# Mutations at a nanobody interface with a putative isochorismatase

The binding site on this putative isochorismatase from Corynebacterium mixes exposed hydrophobic side chains, carried on helices, with polar and charged groups. A nanobody has to cover the former while compensating the latter for any water it displaces. All structures here are computed, and every outcome reflects a prediction rather than a measurement.

Target sequence: MEPITEDQLRGCVAETMKMEPAEIEVSEELYDQGMNSLQLVTVLTWLQEKGYDVSFADLAEDTRLTAWIELLDI

Starting nanobody: QVQLVESGGGLVQPGGRLRLSCAASGFTGPIDVVQWYRQSPGTERELVAAIIMSTGRGDYGDSVKGRFTISRDNAKTTVYLEMNSLKPEDTATYYCSAWVGSKRYWGRGTQVTVSS

Predicted starting complex, target first:
């Protein structure tokens, strides 16, 4: 119910991809940084647990963190 | 009525092979992604494979990479998990899960036991 922060989203993505948060390029697609569908599903699952009503297709359409921040309104 | 039904589990010797099926019925929209999870008693549920239904692209967890293959039929109503070179540590209940829009569905699971 409580909104996630950009840092929490970045942290979730970093942990999922086994990267340091600082290594993530926020304006490049995570797909081009090595994210696969298992990792995308993991992030999707986490977002749904936090109360965000988003689909796999919503995330997969544009995998930039800047795009997800806008999609999630955070 | 929306339903995911797993089948193909059983008892197999180490080094053996099994093919699991996950049959989807009653869905009114396209299934976006299907995953296989497994869980053995006393452990957390492990995501082992996922397939993007539109492209057929499969991805795998490290514990099964190179041994398991995920695929789907042409009608996109059944997803398969081909399990080769099975080990005792692959023993678990295997569940399929599907995302349709923002909703997630689960099957009841099928048991896989790898033992001599």

Numbering runs sequentially along each chain and follows no antibody scheme. Every mutation is in the nanobody, and each variant is built on, and compared with, the best design so far.

## S102T

S102T, in CDR3, outperforms the starting design in silico. Serine lies against target D53 and V54, hydrogen bonding to D53 and, through its backbone, to Q48. Threonine keeps these contacts and also reaches target S55, so its extra methyl group probably adds packing without sacrificing the hydroxyl. T102 is carried forward.

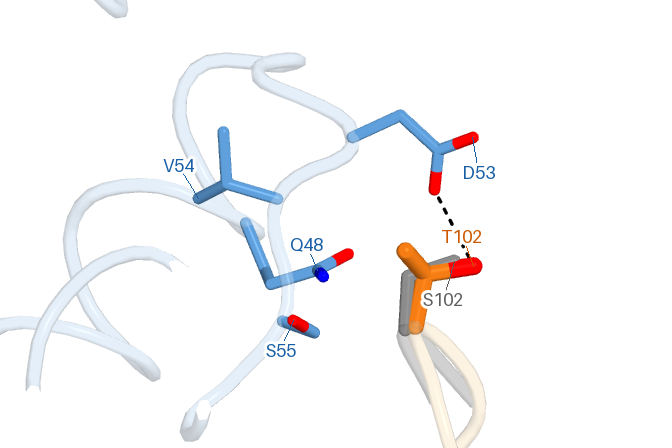
S102T beside target Q48, D53, V54 and S55, with the old side chain gray, the new one orange and target residues blue. Only one of the repeated predictions is pictured each time, with dashes for its possible hydrogen bonds; some don't hold up in repeat predictions, and the text doesn't count them.

## D59N

With D59N, in CDR2, predicted binding is much weaker. Both residues rest against target N36 and hydrogen bond to the backbone and side chain of S37, so the contacts alone do not explain the loss. S37 begins a helix, where exposed backbone NH groups often suit an anion, and the missing charge may be responsible.

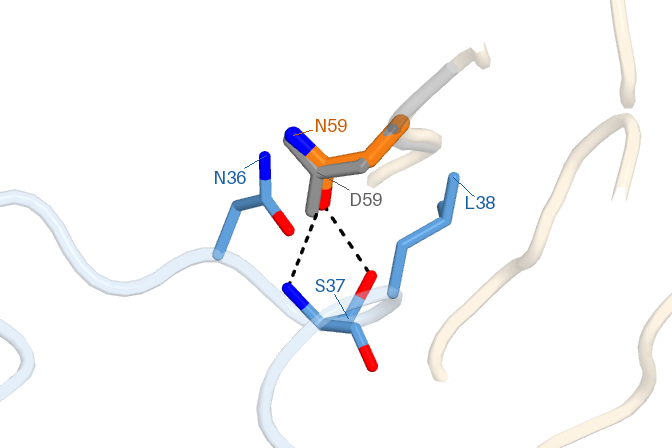
D59N with target N36, S37 and L38.

## D59Y

The calculation strongly disfavors D59Y. No reliable binding pose emerges, leaving the new contacts unknown. A bulky, neutral ring is unlikely to reproduce the aspartate's hydrogen bonds to target S37.

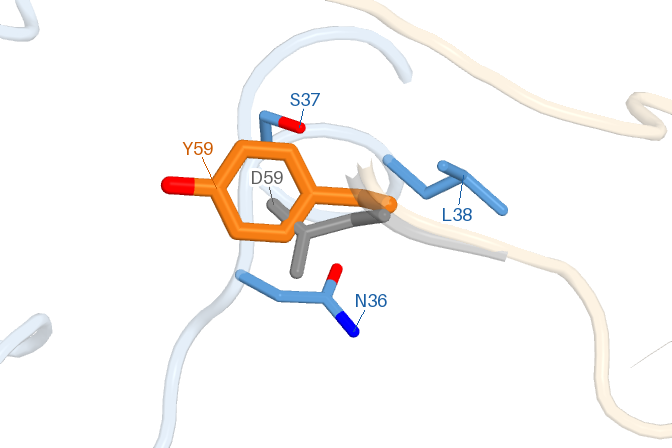
D59Y overlaid on the earlier design's pose, with target N36, S37 and L38.

## V33E

V33E, in CDR1, lowers predicted affinity sharply. Valine sits against target V41 and F56; glutamate keeps F56 and hydrogen bonds to S37, but loses V41. The new bond probably cannot repay the cost of placing a charge on a hydrophobic patch.

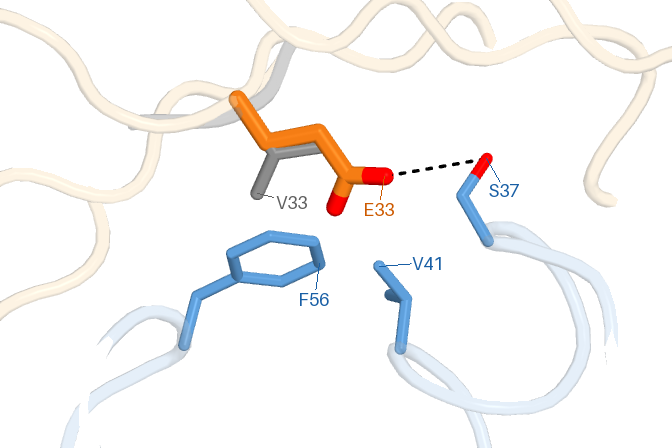
V33E among target S37, V41 and F56.

## I52V

Predicted binding is stronger with I52V, in CDR2. Isoleucine touches target S37 and F56, whereas valine touches only F56, and nanobody D59 now fits against S37. Removing one carbon may give that aspartate room to settle. V52 joins T102 in the best design so far.

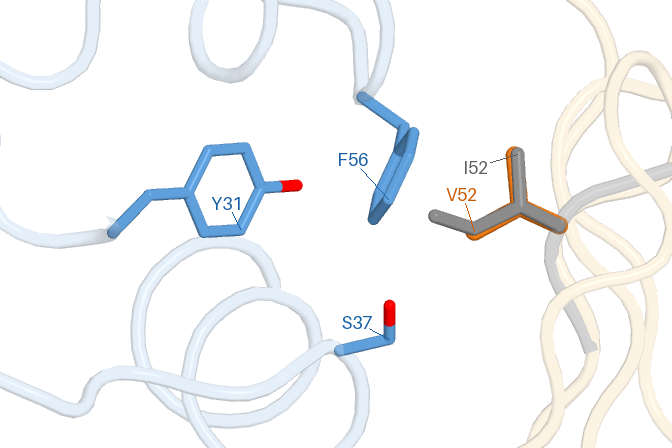
I52V with target Y31, S37 and F56.

## T102I

T102I underperforms in silico. Isoleucine preserves the backbone bond to target Q48 and the packing along D53, V54 and S55, but cannot hydrogen bond to D53. Losing the hydroxyl apparently outweighs an added contact between nanobody L47 and target V41.

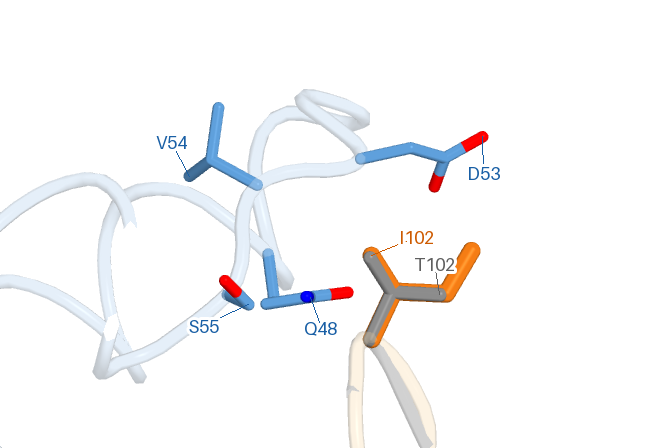
T102I beside target Q48, D53, V54 and S55.

## T102N

The T102N variant has lower predicted affinity. Asparagine retains the hydrogen bonds to target Q48 and D53 but gives up S55, and nanobody D59 loses its packing against S37. Polarity alone seems insufficient without threonine's compact, branched shape.

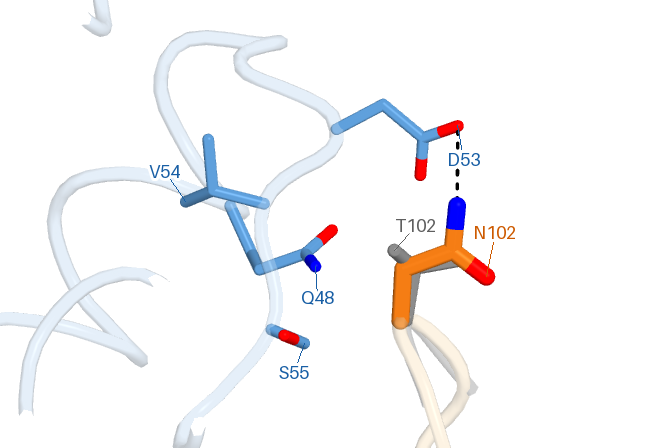
T102N beside target Q48, D53, V54 and S55.

## D59Y again

D59Y, now made alongside V52, again underperforms by a wide margin in silico. The nanobody cannot be placed with confidence, which suggests that the smaller residue at 52 does not help tyrosine replace aspartate at target N36 and S37.

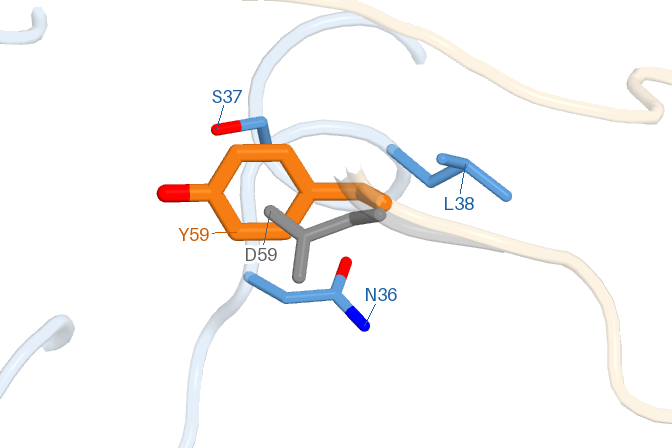
D59Y superimposed on the earlier design's pose, near target N36, S37 and L38.

## D59T

Predicted binding is far weaker for D59T, and the modelled complex is too uncertain to assign contacts. Threonine can hydrogen bond, but presumably lacks the charge and reach that aspartate brings to target S37.

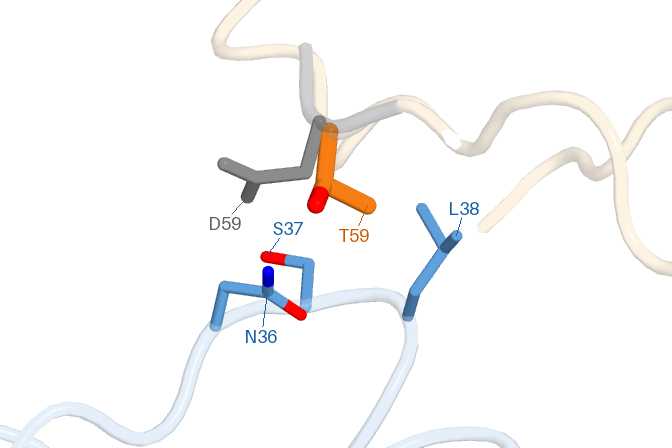
D59T laid onto the earlier design's pose, with target N36, S37 and L38.

## D59E

D59E is heavily disfavored by the calculation and yields no dependable pose. Glutamate preserves the charge while adding a methylene group, so the site around target S37 appears to need a carboxylate at a particular distance. D59 stays.

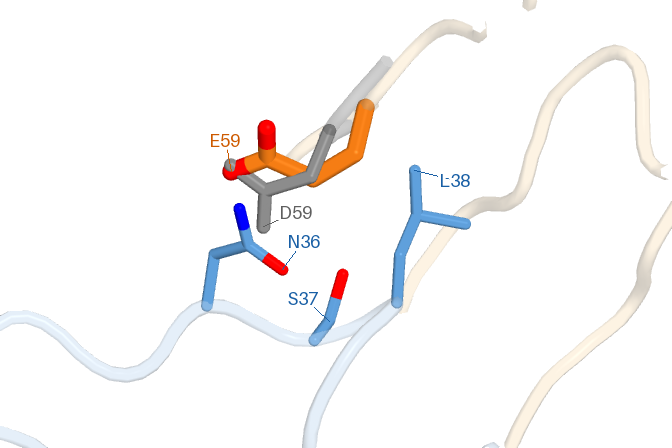
D59E near target N36, S37 and L38.

## K103T

K103T, in CDR3, leaves predicted affinity about the same. Neither residue makes a persistent contact with the target, consistent with the indifference to losing this charge. K103 is retained.

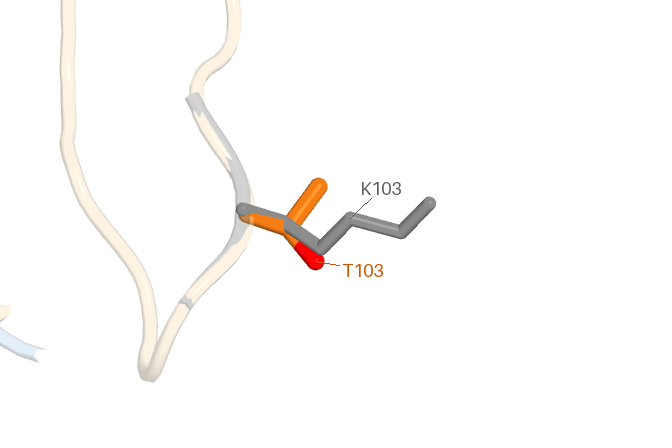
K103T, with no target residue close enough to be drawn.

## T102F

T102F greatly weakens predicted binding. Like isoleucine, phenylalanine keeps the backbone bond to target Q48 and the contacts with D53, V54 and S55, but loses the hydrogen bond to D53. The larger penalty may reflect the difficulty of fitting a ring against this loop.

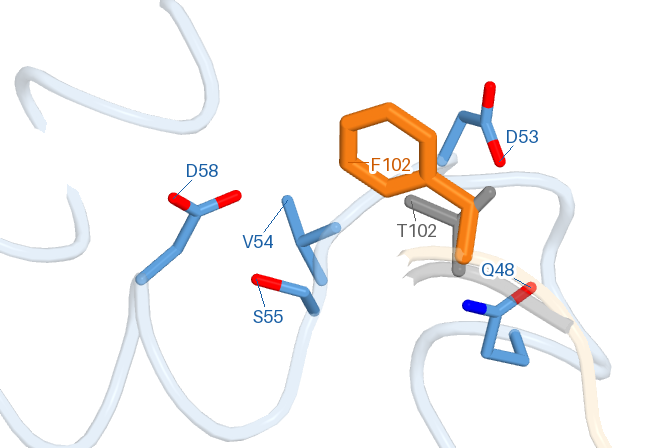
T102F with target Q48, D53, V54, S55 and D58.

## W99H

The calculation disfavors W99H, in CDR3. Tryptophan spans target L44 and Q48, while histidine reaches only L44. Nanobody R104 regains a hydrogen bond to target T45 that the starting design had, but the smaller, more polar ring probably covers this helix less well.

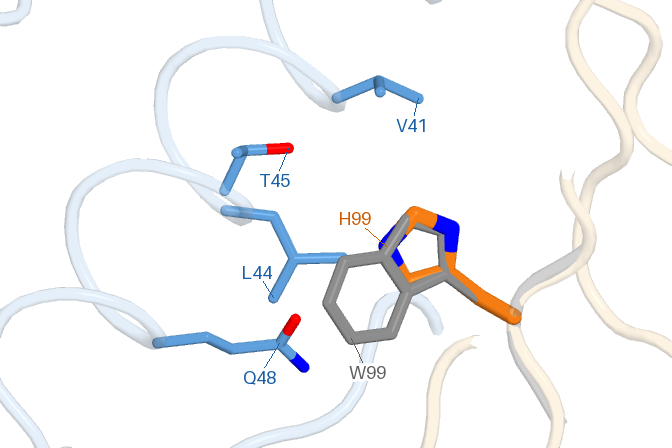
W99H facing target V41, L44, T45 and Q48.

## W99F

W99F raises predicted affinity. Phenylalanine maintains both contacts, with target L44 and Q48, while nanobody L47 gains V41 and R104 bonds to T45. A compact nonpolar ring may let its neighbors sit closer; the R104 bond alone is an unlikely explanation, since it also forms with histidine. F99 is carried forward with V52 and T102.

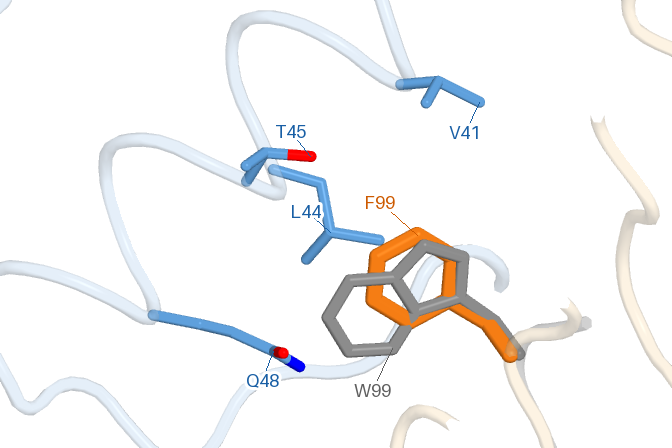
W99F facing target V41, L44, T45 and Q48.

## G29L

G29L, in CDR1, performs on a par with the best design so far in silico. Neither glycine nor leucine engages the target consistently, so the added hydrophobic group seems to have nothing to cover. G29 remains.

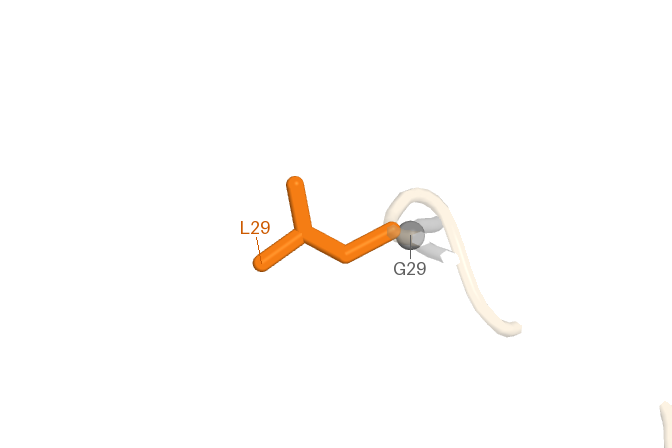
G29L, with no target residue near enough to show.

## D32E

Predicted binding is essentially unchanged by D32E, in CDR1. Aspartate only grazes target F56, whereas the longer glutamate hydrogen bonds to the backbone of F56 and A57. The cost of desolvating and ordering a flexible side chain may cancel that gain. The mutation is not kept.

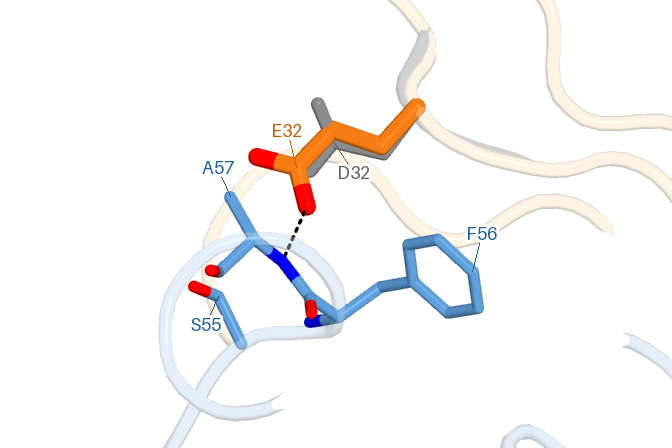
D32E with target S55, F56 and A57.

## F99T

With F99T, predicted affinity is much lower. Threonine loses the ring's contact with target Q48 and scarcely reaches L44. Two hydrogen bonds also disappear, from nanobody D59 to the target S37 side chain and from the T102 backbone to Q48. The ring therefore seems to help seat the wider interface.

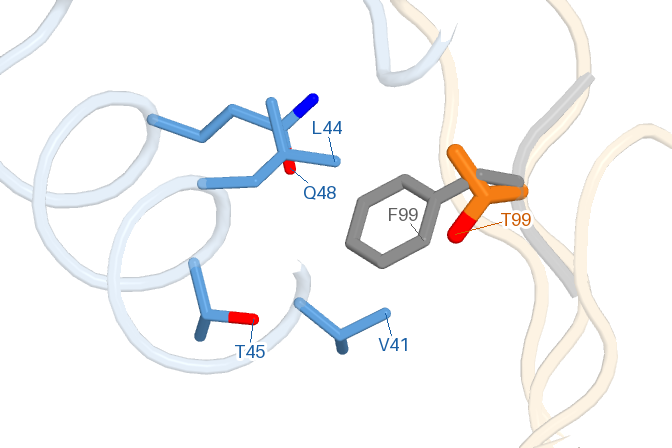
F99T facing target V41, L44, T45 and Q48.

## G101S

The calculation is about neutral toward G101S, in CDR3. Glycine and serine both just brush target S55 and F56, and the added hydroxyl finds no evident partner. G101 is retained.

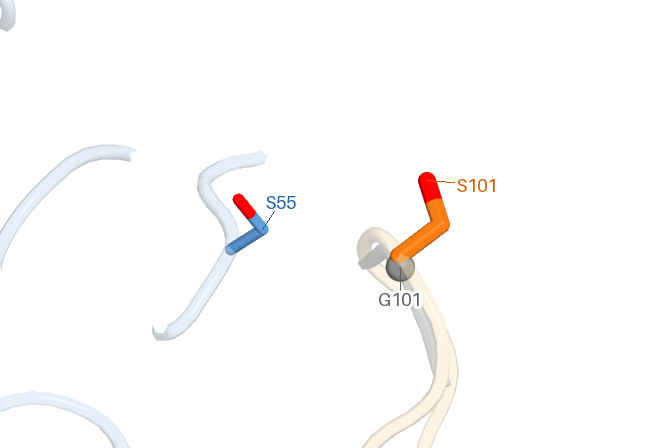
G101S near target S55.

## The design with I52V, W99F and S102T

The best design overall combines I52V, W99F and S102T. It far outperforms the starting nanobody in silico, and its interface is predicted with confidence.

Final sequence: QVQLVESGGGLVQPGGRLRLSCAASGFTGPIDVVQWYRQSPGTERELVAAIVMSTGRGDYGDSVKGRFTISRDNAKTTVYLEMNSLKPEDTATYYCSAFVGTKRYWGRGTQVTVSS

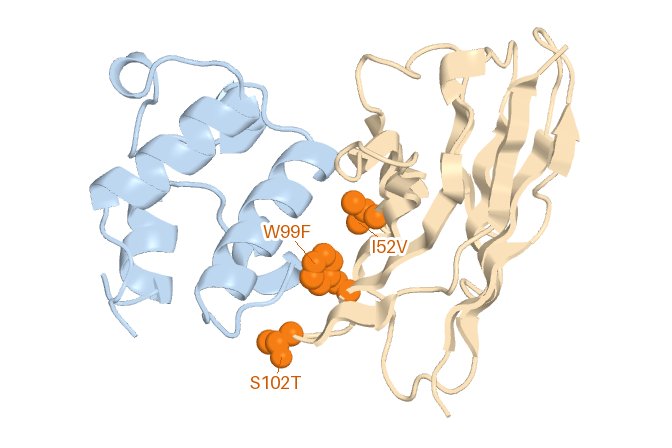
The final complex, with the target pale blue, the nanobody pale orange and the side chains from I52V, W99F and S102T as orange spheres.

The predictions favor compact nonpolar side chains over the target's hydrophobic patch. Nanobody V33, L47, A50 and V52, together with Q35, cover target L38, V41 and F56, and valine is preferred to isoleucine at 52. Against target L44 and Q48, position 99 does best with phenylalanine among the residues tried.

Around this patch, the calculation favors closely fitted polar groups. Aspartate at 59, by target N36 and S37, is far ahead of every replacement tested. Threonine is preferred at 102, along target D53 to S55, although its hydrogen bond to D53 is absent from the final model. Nanobody D62 forms a salt bridge with target K18, and R104 hydrogen bonds to T45, but no variant tests either.

The predictions argue against changing the charge or length of D59, putting an acid at 33, using a smaller polar residue at 99, or enlarging 102 beyond threonine. The mutations tried at 29, 32, 101 and 103 make little difference to predicted binding, even where they add hydrogen bonds.